# Mutating a minibinder against a thioesterase domain protein

The target is a thioesterase domain-containing protein from Desulfocurvibacter africanus.

Target sequence: MIDAYLSAVRQESQTVNRLFGYMGIRVVEITPAHAVLALPFREEFLQGAGSLAGGIQAALMDEAMAHAVLAGLEPDRQTVTMDLHMRYLRPAGRSSLRAEARIVRRGGRVVVVEGEIQNDAGEAVSLATASFLIIRPESRQPKG

Starting binder sequence: SEEERARALYRRMAEALESGEAEEVDVSDEEAFILWRFAVRRFGDPAGSVEEALASPDVDDELKLLARVIHYFFFN

This is the structural model for those sequences.
Amino acid sequence: MIDAYLSAVRQESQTVNRLFGYMGIRVVEITPAHAVLALPFREEFLQGAGSLAGGIQAALMDEAMAHAVLAGLEPDRQTVTMDLHMRYLRPAGRSSLRAEARIVRRGGRVVVVEGEIQNDAGEAVSLATASFLIIRPESRQPKG
Amino acid sequence: SEEERARALYRRMAEALESGEAEEVDVSDEEAFILWRFAVRRFGDPAGSVEEALASPDVDDELKLLARVIHYFFFN
Repeated sequence: MIDAYLSAVRQESQTVNRLFGYMGIRVVEITPAHAVLALPFREEFLQGAGSLAGGIQAALMDEAMAHAVLAGLEPDRQTVTMDLHMRYLRPAGRSSLRAEARIVRRGGRVVVVEGEIQNDAGEAVSLATASFLIIRPESRQPKG
Repeated sequence: SEEERARALYRRMAEALESGEAEEVDVSDEEAFILWRFAVRRFGDPAGSVEEALASPDVDDELKLLARVIHYFFFN
């Protein structure tokens, strides 16, 4: 359930989230109000012009937000992203990234979240807002 | 069509809201996604736009009806 998942995903050797394993995402903190994920730099994250890809930043941010949402859900619920709005403020460079997500509002079906990604120097490289739907696991779920 | 389904959904939900029966409405996950996709196409950013739409005299009545439904059933 959610509690077992969150306990497992915090482990460096975790296998419960394949995307974290694939990208190298590390959990720094997950609470019902807030989540922090780290992404160590890899050459594979660069676009052809040498900029750290905006899509990699979006994936990291979406995961940070989703985990903050999950941490505040009842154990028998799930969540999926409905929208994610990124604003890219400056090039991320060849930096590791730190994504911070905080819950803005928990509605009855939708959780509103905001977030920020920082580079190694602590500078904000992107900002985000998002809406997450709370869903019931007994129904067939959209792929998410 | 998906548009026809979305309109039927929010009209039914709005009727329940107006009649005081909103708490009896159970919105399935599929219905929630249908309404959300429809709302995104109308508002662009429903989370940021719905309250403004409800307050604006320039927004048509049908769009306000959708905004009331989204506000109550999703964000309340």

All structures and binding effects described here are model predictions, not experimental findings.

## Round 1: Ala47 to Gly

Ala47, in the binder's third helix, just grazes the target's Ser131. Is mutating it to Gly predicted to harm or help the complex?

Neither; it is roughly neutral, and the parent sequence, the best design so far, stays unchanged. Gly47 brushes the target's Val112 and Ser131, while binder Trp36 gains a hydrogen bond to target Asp83. The methyl group seems to contribute little here.

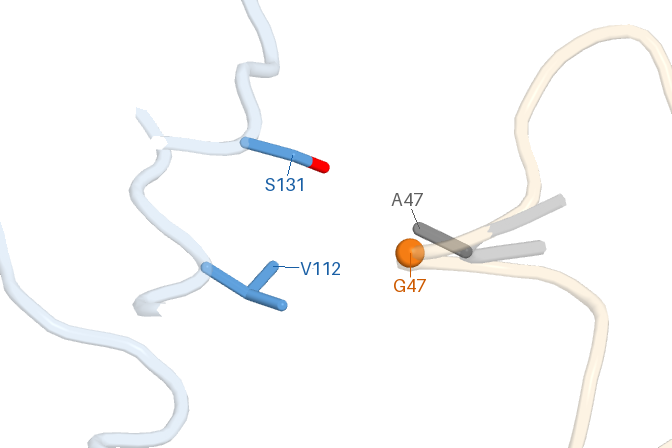
Ala47 to Gly near target Val112 and Ser131, with the old side chain gray, the new one orange and target residues blue. Here and below, any dashes link polar atoms that lie close in one sampled model; the text follows the consensus of the predictions, so the two can differ.

## Round 2: Asp26 to His and Asn76 to Leu

In the binder's loops, Asp26 forms a salt bridge with target Arg136, and Asn76 shares a backbone hydrogen bond with target Gly108. In the model, do Asp26 to His and Asn76 to Leu tighten or loosen the complex?

Neither; it fares about the same, and both are dropped. His26 finds no lasting partner, and binder Asp29 loses its hydrogen bond to target Ser139. Leu76 keeps the backbone bond, which needs no particular side chain.

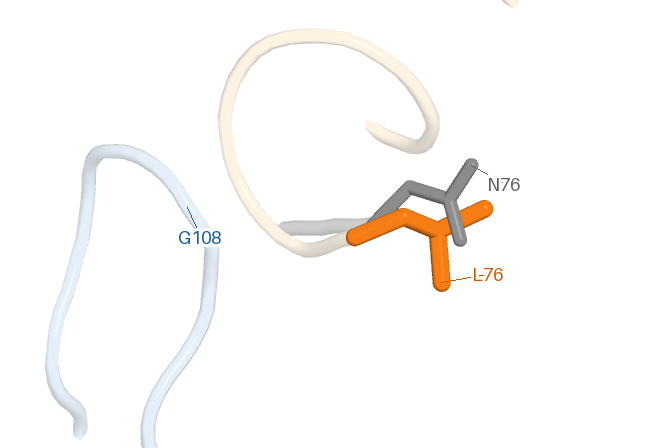
Asn76 to Leu beside target Gly108.

## Round 3: Asp29 to Glu

Asp29, in the binder's second helix, forms a salt bridge with the target's Arg109, rests against its Ile135 and hydrogen-bonds to its Ser139. Hypothetically, would Asp29 to Glu make binding worse or better?

Neither is predicted, so Asp stays. The longer Glu still meets Ile135 but pairs with target Arg140 instead, and one salt bridge may compensate for the other.

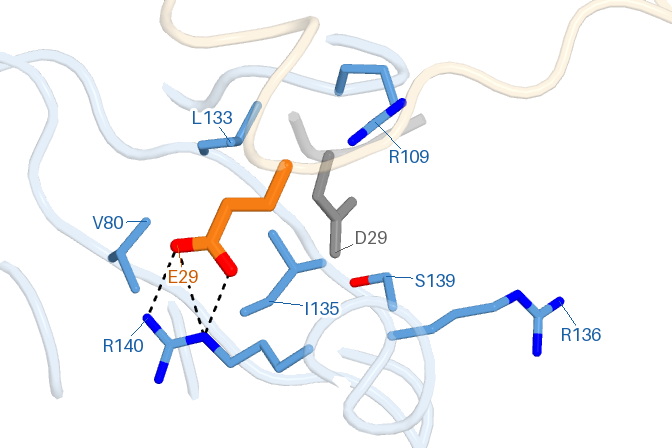
Asp29 to Glu among target residues including Arg109, Ile135, Ser139 and Arg140.

## Round 4: Phe74 to Leu

Phe74, in the binder's fourth helix, lies against target Val110 and makes backbone hydrogen bonds with both it and neighboring Arg109. What happens to binding with Phe74 to Leu?

Predicted binding improves, and Leu74 enters the parent sequence. It keeps those contacts and also leans against Arg109. Binder Asp29 gains a salt bridge to target Arg136, Trp36 bonds to target Asp83, and Ala47 meets target Val112, although Ala32 leaves target Leu133 and Phe33 leaves target Val80. The smaller hydrophobic side chain may let the binder settle more favorably.

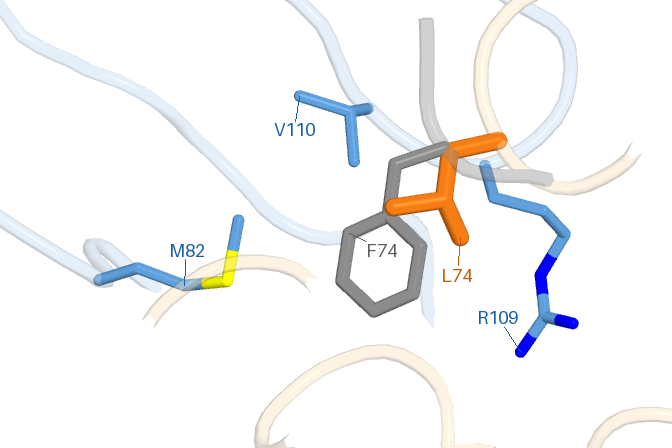
Phe74 to Leu with target Met82, Arg109 and Val110.

## Round 5: Ala47 to Met and His71 to Met

Binder Ala47 now sits against target Val112, and His71, in the fourth helix, hydrogen-bonds to target Arg105. Does mutating both to Met weaken or strengthen binding?

Neither; predicted binding is steady, and the parent sequence stands. Met47 reaches both Arg105 and Val112, but Met71 only skims Arg105, and binder Phe75 loses a backbone bond to target Gly108. Added packing may offset the lost bonds.

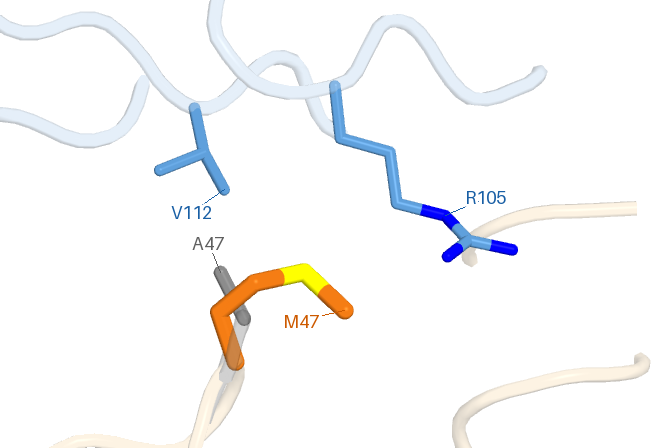
Ala47 to Met beside target Arg105 and Val112.

## Round 6: Glu51 to Pro and Phe75 to Tyr

Binder Glu51, in the third helix, forms a salt bridge with target Arg105. Phe75, in the fourth, contacts the target's Arg105, Val110 and Val112 and bonds to the Gly108 backbone. Would ordering Glu51 to Pro with Phe75 to Tyr give me a better binder?

No, the prediction is a worse one, and neither mutation is kept. The model cannot place this binder reliably, so its contacts are unknown. Proline removes a charge and may distort the helix, while the tyrosine hydroxyl may fit poorly near the valines; either could be responsible.

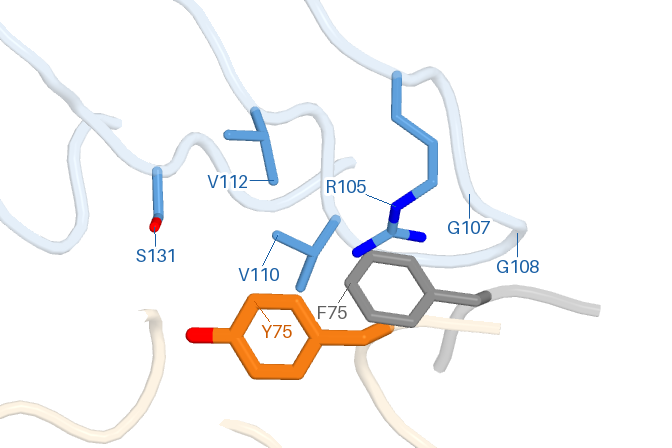
Phe75 to Tyr with target residues including Arg105, Gly108, Val110 and Val112.

## Round 7: Val27 to Leu

The backbone of binder loop residue Val27 hydrogen-bonds to the target's Arg109 and Arg136. Is Val27 to Leu harmful or helpful to the complex?

Helpful, the model predicts, and Leu27 is carried forward. It makes the same backbone bonds, so the contacts do not explain the gain.

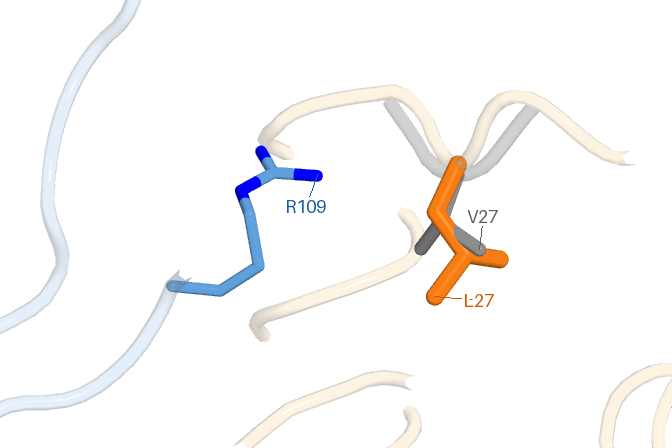
Val27 to Leu beside target Arg109.

## Round 8: Phe33 to Met and Val40 to Gln

In the binder's second helix, Phe33 rests on target Met82, while Val40 has no consistent partner. In the model, do Phe33 to Met and Val40 to Gln tighten or loosen the complex?

They tighten the modelled complex, and both join the parent sequence. Met33 spans the target's Met82 and Leu133, and Gln40 hydrogen-bonds to its Asp83. Binder Trp36 takes over from Phe75 against target Val112. Flexible methionine may fit these hydrophobic strand residues better, and glutamine adds a polar link, but their contributions cannot be separated.

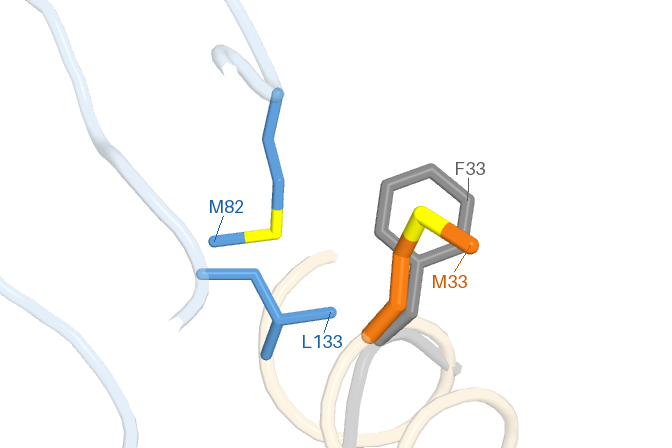
Phe33 to Met with target Met82 and Leu133.

## Round 9: Ala32 to Val and Ser49 to Ala

Binder Ala32, in the second helix, touches target Arg109; Ser49, in the third, makes no stable target contact. Hypothetically, would Ala32 to Val with Ser49 to Ala make binding worse or better?

Better, by prediction, and both are kept. Val32 adds contact with target Leu133, as does binder Asp29, while Ala49 still has no partner. Binder Gln40 gains a bond to target Ser131, and Phe75 meets target Gly107. Valine may fill a hydrophobic gap and alanine may steady its helix, though neither is tested alone.

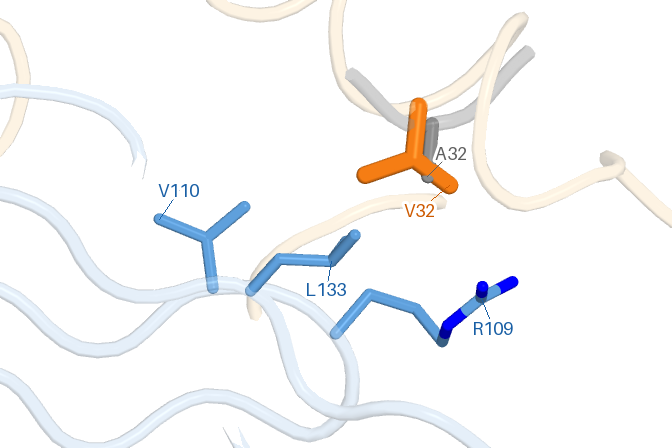
Ala32 to Val with target Arg109, Val110 and Leu133.

## Round 10: Asp29 to Asn and Ala47 to Gly

Binder Asp29 pairs with the target's Arg109 and touches its Leu133, while Ala47 rests on target Val112. What happens to binding with Asp29 to Asn and Ala47 to Gly?

It is predicted to deteriorate, so both are discarded. Asn29 touches the target's Leu133 and Ile135 but offers Arg109 a hydrogen bond in place of the salt bridge, and Gly47 scarcely reaches Val112. The lost charge is a likely cause, since Gly47 is neutral in round 1, although glycine now has more packing to lose.

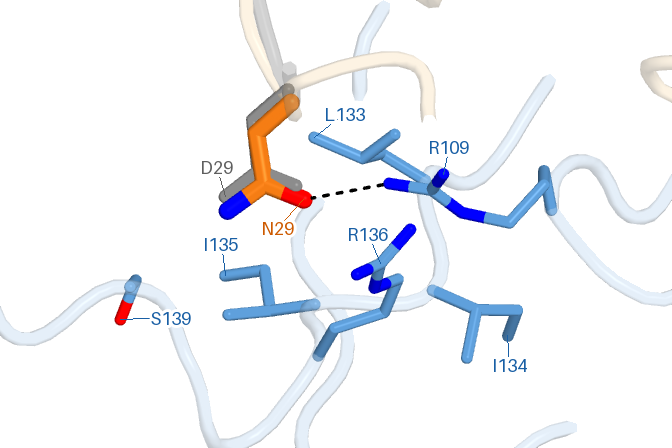
Asp29 to Asn among target residues including Arg109, Leu133, Ile135 and Arg136.

## Round 11: Phe73 to Asp

Phe73, in the binder's fourth helix, makes only glancing contact with target Arg109. Does Phe73 to Asp weaken or strengthen binding?

It greatly weakens predicted binding, and Phe stays. Asp73 merely brushes the target's Gly108 and Arg109. Binder His71 loses its bond to target Arg105, Leu74 its backbone bond to target Arg109, and Phe75 its contact with target Gly107. Replacing a hydrophobic ring with a charge may disturb how this helix sits.

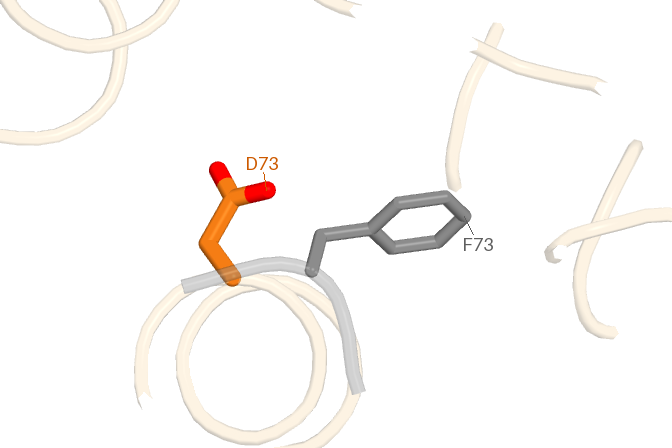
Phe73 to Asp, with no target residue near enough to draw.

## Round 12: Ala47 to Glu

Binder Ala47 still lies against target Val112. Would ordering Ala47 to Glu give me a better binder?

No, an equivalent one is expected, so Ala remains. Glu47 extends across the target's Val104, Arg105 and Val112 without forming a salt bridge, and binder Gln40 loses its bond to target Ser131. As with Met, extra reach here seems to bring no net benefit.

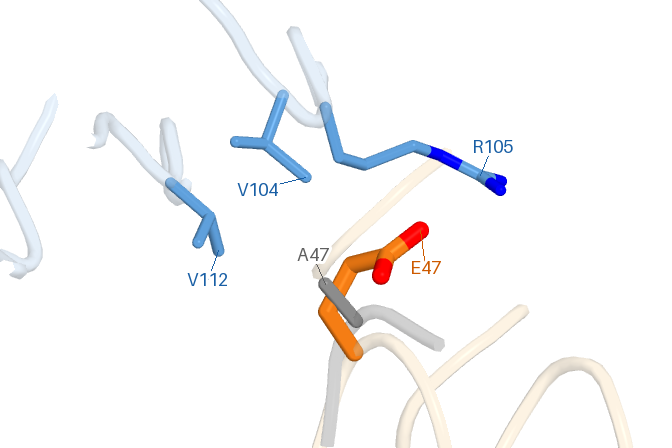
Ala47 to Glu with target Val104, Arg105 and Val112.

## Round 13: Phe73 to Glu

Binder Phe73 sits at the fringe of target Arg109. Is Phe73 to Glu, a longer acid than Asp, harmful or helpful to the complex?

Very harmful in the model, and it is not kept. Glu73 lies against Arg109, and binder Asn76 gains a backbone bond to target Gly108. However, the binder's Gln40, His71 and Leu74 lose hydrogen bonds to the target's Ser131, Arg105 and Arg109, respectively. Negative charge appears unsuitable at either length, despite the nearby arginine.

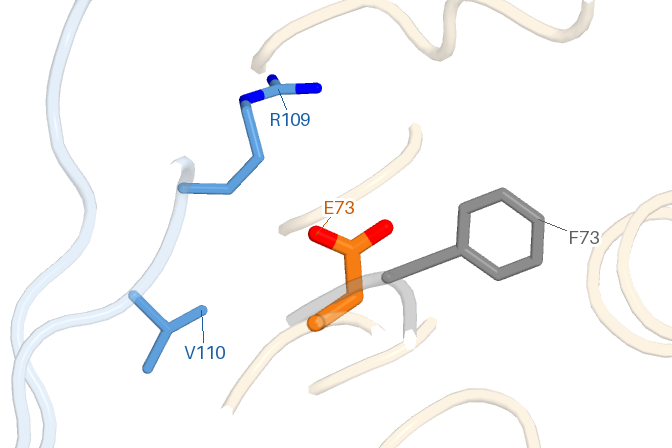
Phe73 to Glu near target Arg109 and Val110, with the old binder overlaid on the new pose.

## Round 14: Phe73 to Ile

Phe73 to Ile puts a branched hydrophobic side chain where the binder's ring grazes target Arg109. In the model, does it tighten or loosen the complex?

Neither; predicted binding is similar, and the parent sequence stands. Ile73 lightly touches the target's Arg109 and Val110, and the binder shifts. Among other changes, its Trp36 trades target Val112 and Ser131 for a bond to Asp83, and its Asp45 approaches that same negative charge. Compared with the acids, this suggests that position 73 needs hydrophobicity more than a ring, perhaps to support the binder's own fold.

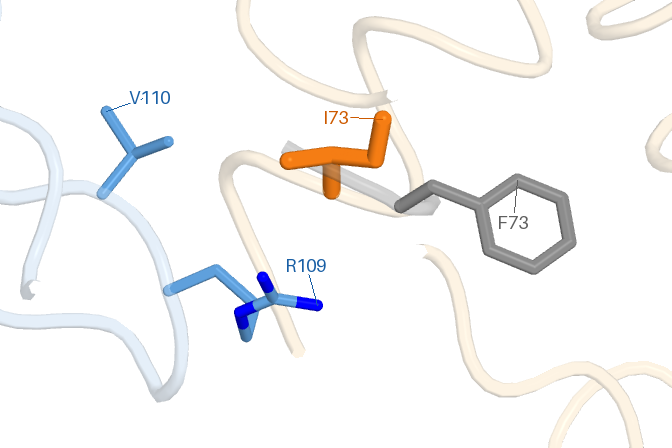
Phe73 to Ile near target Arg109 and Val110, with the old binder overlaid on the new pose.

## Round 15: His71 to Asn and Phe75 to Asn

Binder His71 hydrogen-bonds to target Arg105. Phe75 contacts the target's Arg105, Gly107, Val110 and Val112 and bonds to the Gly108 backbone. Hypothetically, would mutating both to Asn make binding worse or better?

Better, the model predicts, and both enter the parent sequence. Asn71 has no lasting target contact, and Asn75 hardly reaches Arg105. The binder shifts, bringing its Asp26 and Ser28 against target Pro142 and giving Asp26 a salt bridge to target Arg109, while its Asp29, Val32 and Trp36 give up some packing. The gain may come from this repositioning of the binder's loop.

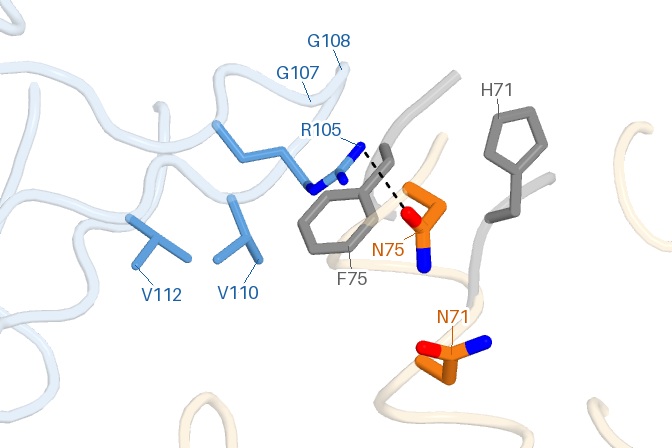
His71 to Asn and Phe75 to Asn with target Arg105, Gly107, Gly108, Val110 and Val112.

## Round 16: Leu27 to Phe

Binder Leu27 holds the target's Arg109 and Arg136 through backbone hydrogen bonds. What happens to binding with Leu27 to Phe?

It is expected to stay level, so Leu remains. Phe27 preserves both bonds, and the ring finds no additional target contact.

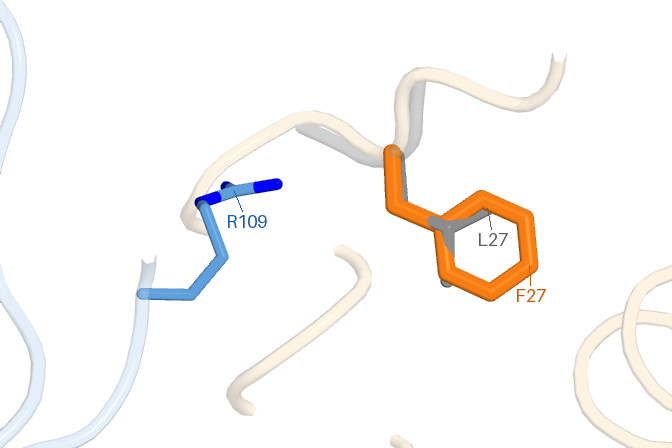
Leu27 to Phe beside target Arg109.

## Round 17: Ser28 to Leu and Asp29 to Lys

Binder loop residue Ser28 touches target Pro142. Asp29 forms salt bridges with the target's Arg109 and Arg136, lies against its Ile135 and hydrogen-bonds to its Gln141. Do Ser28 to Leu and Asp29 to Lys weaken or strengthen binding?

They sharply weaken predicted binding, and both are dropped. No dependable arrangement of the complex emerges. Repulsion between lysine and the arginines is a plausible cause, though the bulkier Leu28 may contribute.

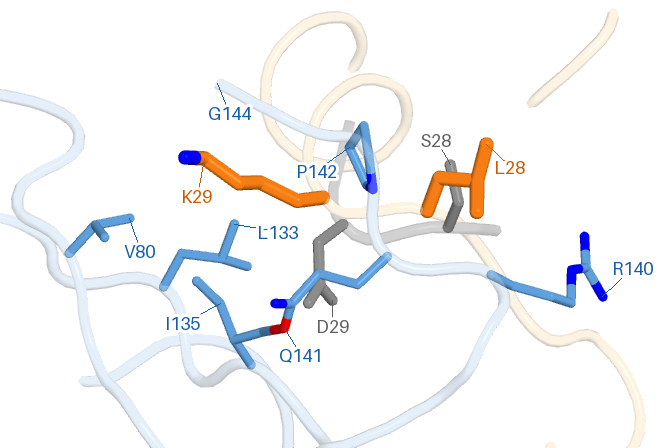
Ser28 to Leu and Asp29 to Lys with target residues including Ile135, Arg140, Gln141 and Pro142.

## Which design comes out best?

The round 15 design does, and it is predicted to bind far better than the start, with a confidently modelled interface. It carries Val27 to Leu, Ala32 to Val, Phe33 to Met, Val40 to Gln, Ser49 to Ala, His71 to Asn, Phe74 to Leu and Phe75 to Asn.

Final binder sequence: SEEERARALYRRMAEALESGEAEEVDLSDEEVMILWRFAQRRFGDPAGAVEEALASPDVDDELKLLARVINYFLNN

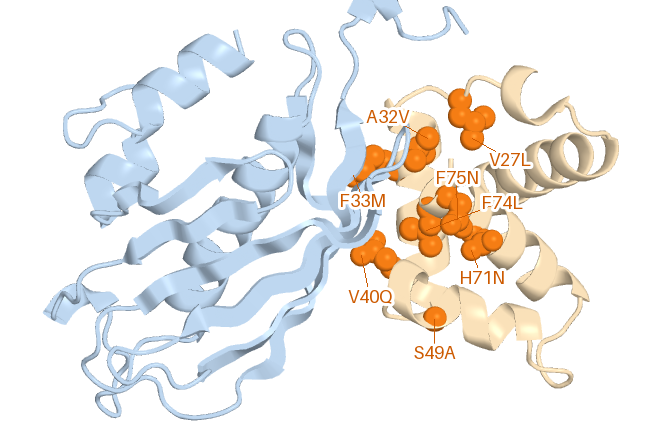
The final complex, with the target pale blue, the binder pale orange and side chains that differ from the start as orange spheres.

## What does this target want from a binder?

The predictions favor acidic side chains facing the target's loop residues Arg109 and Arg136. Binder Asp29 pairs with both, supported by Asp26 and the backbone of position 27, where Leu outperforms Val and Phe does about as well as Leu.

Against the target's strands, they favor hydrophobic side chains on the binder's second helix: Val32, Met33 and Trp36 together cover target Met82, Val110 and Leu133. Hydrogen bonds accompany this patch, from Trp36 to target Asp83 and from Gln40 to the target's Met82 backbone.

In the binder's fourth helix, they favor a hydrophobic residue at 73, Leu over Phe at 74, and Asn at 71 and 75 as a pair. Enlarging position 47 brings no predicted gain. The model argues most clearly against acids at 73 and, from paired mutations only, against removing or reversing the charge at 29 or combining Pro51 with Tyr75.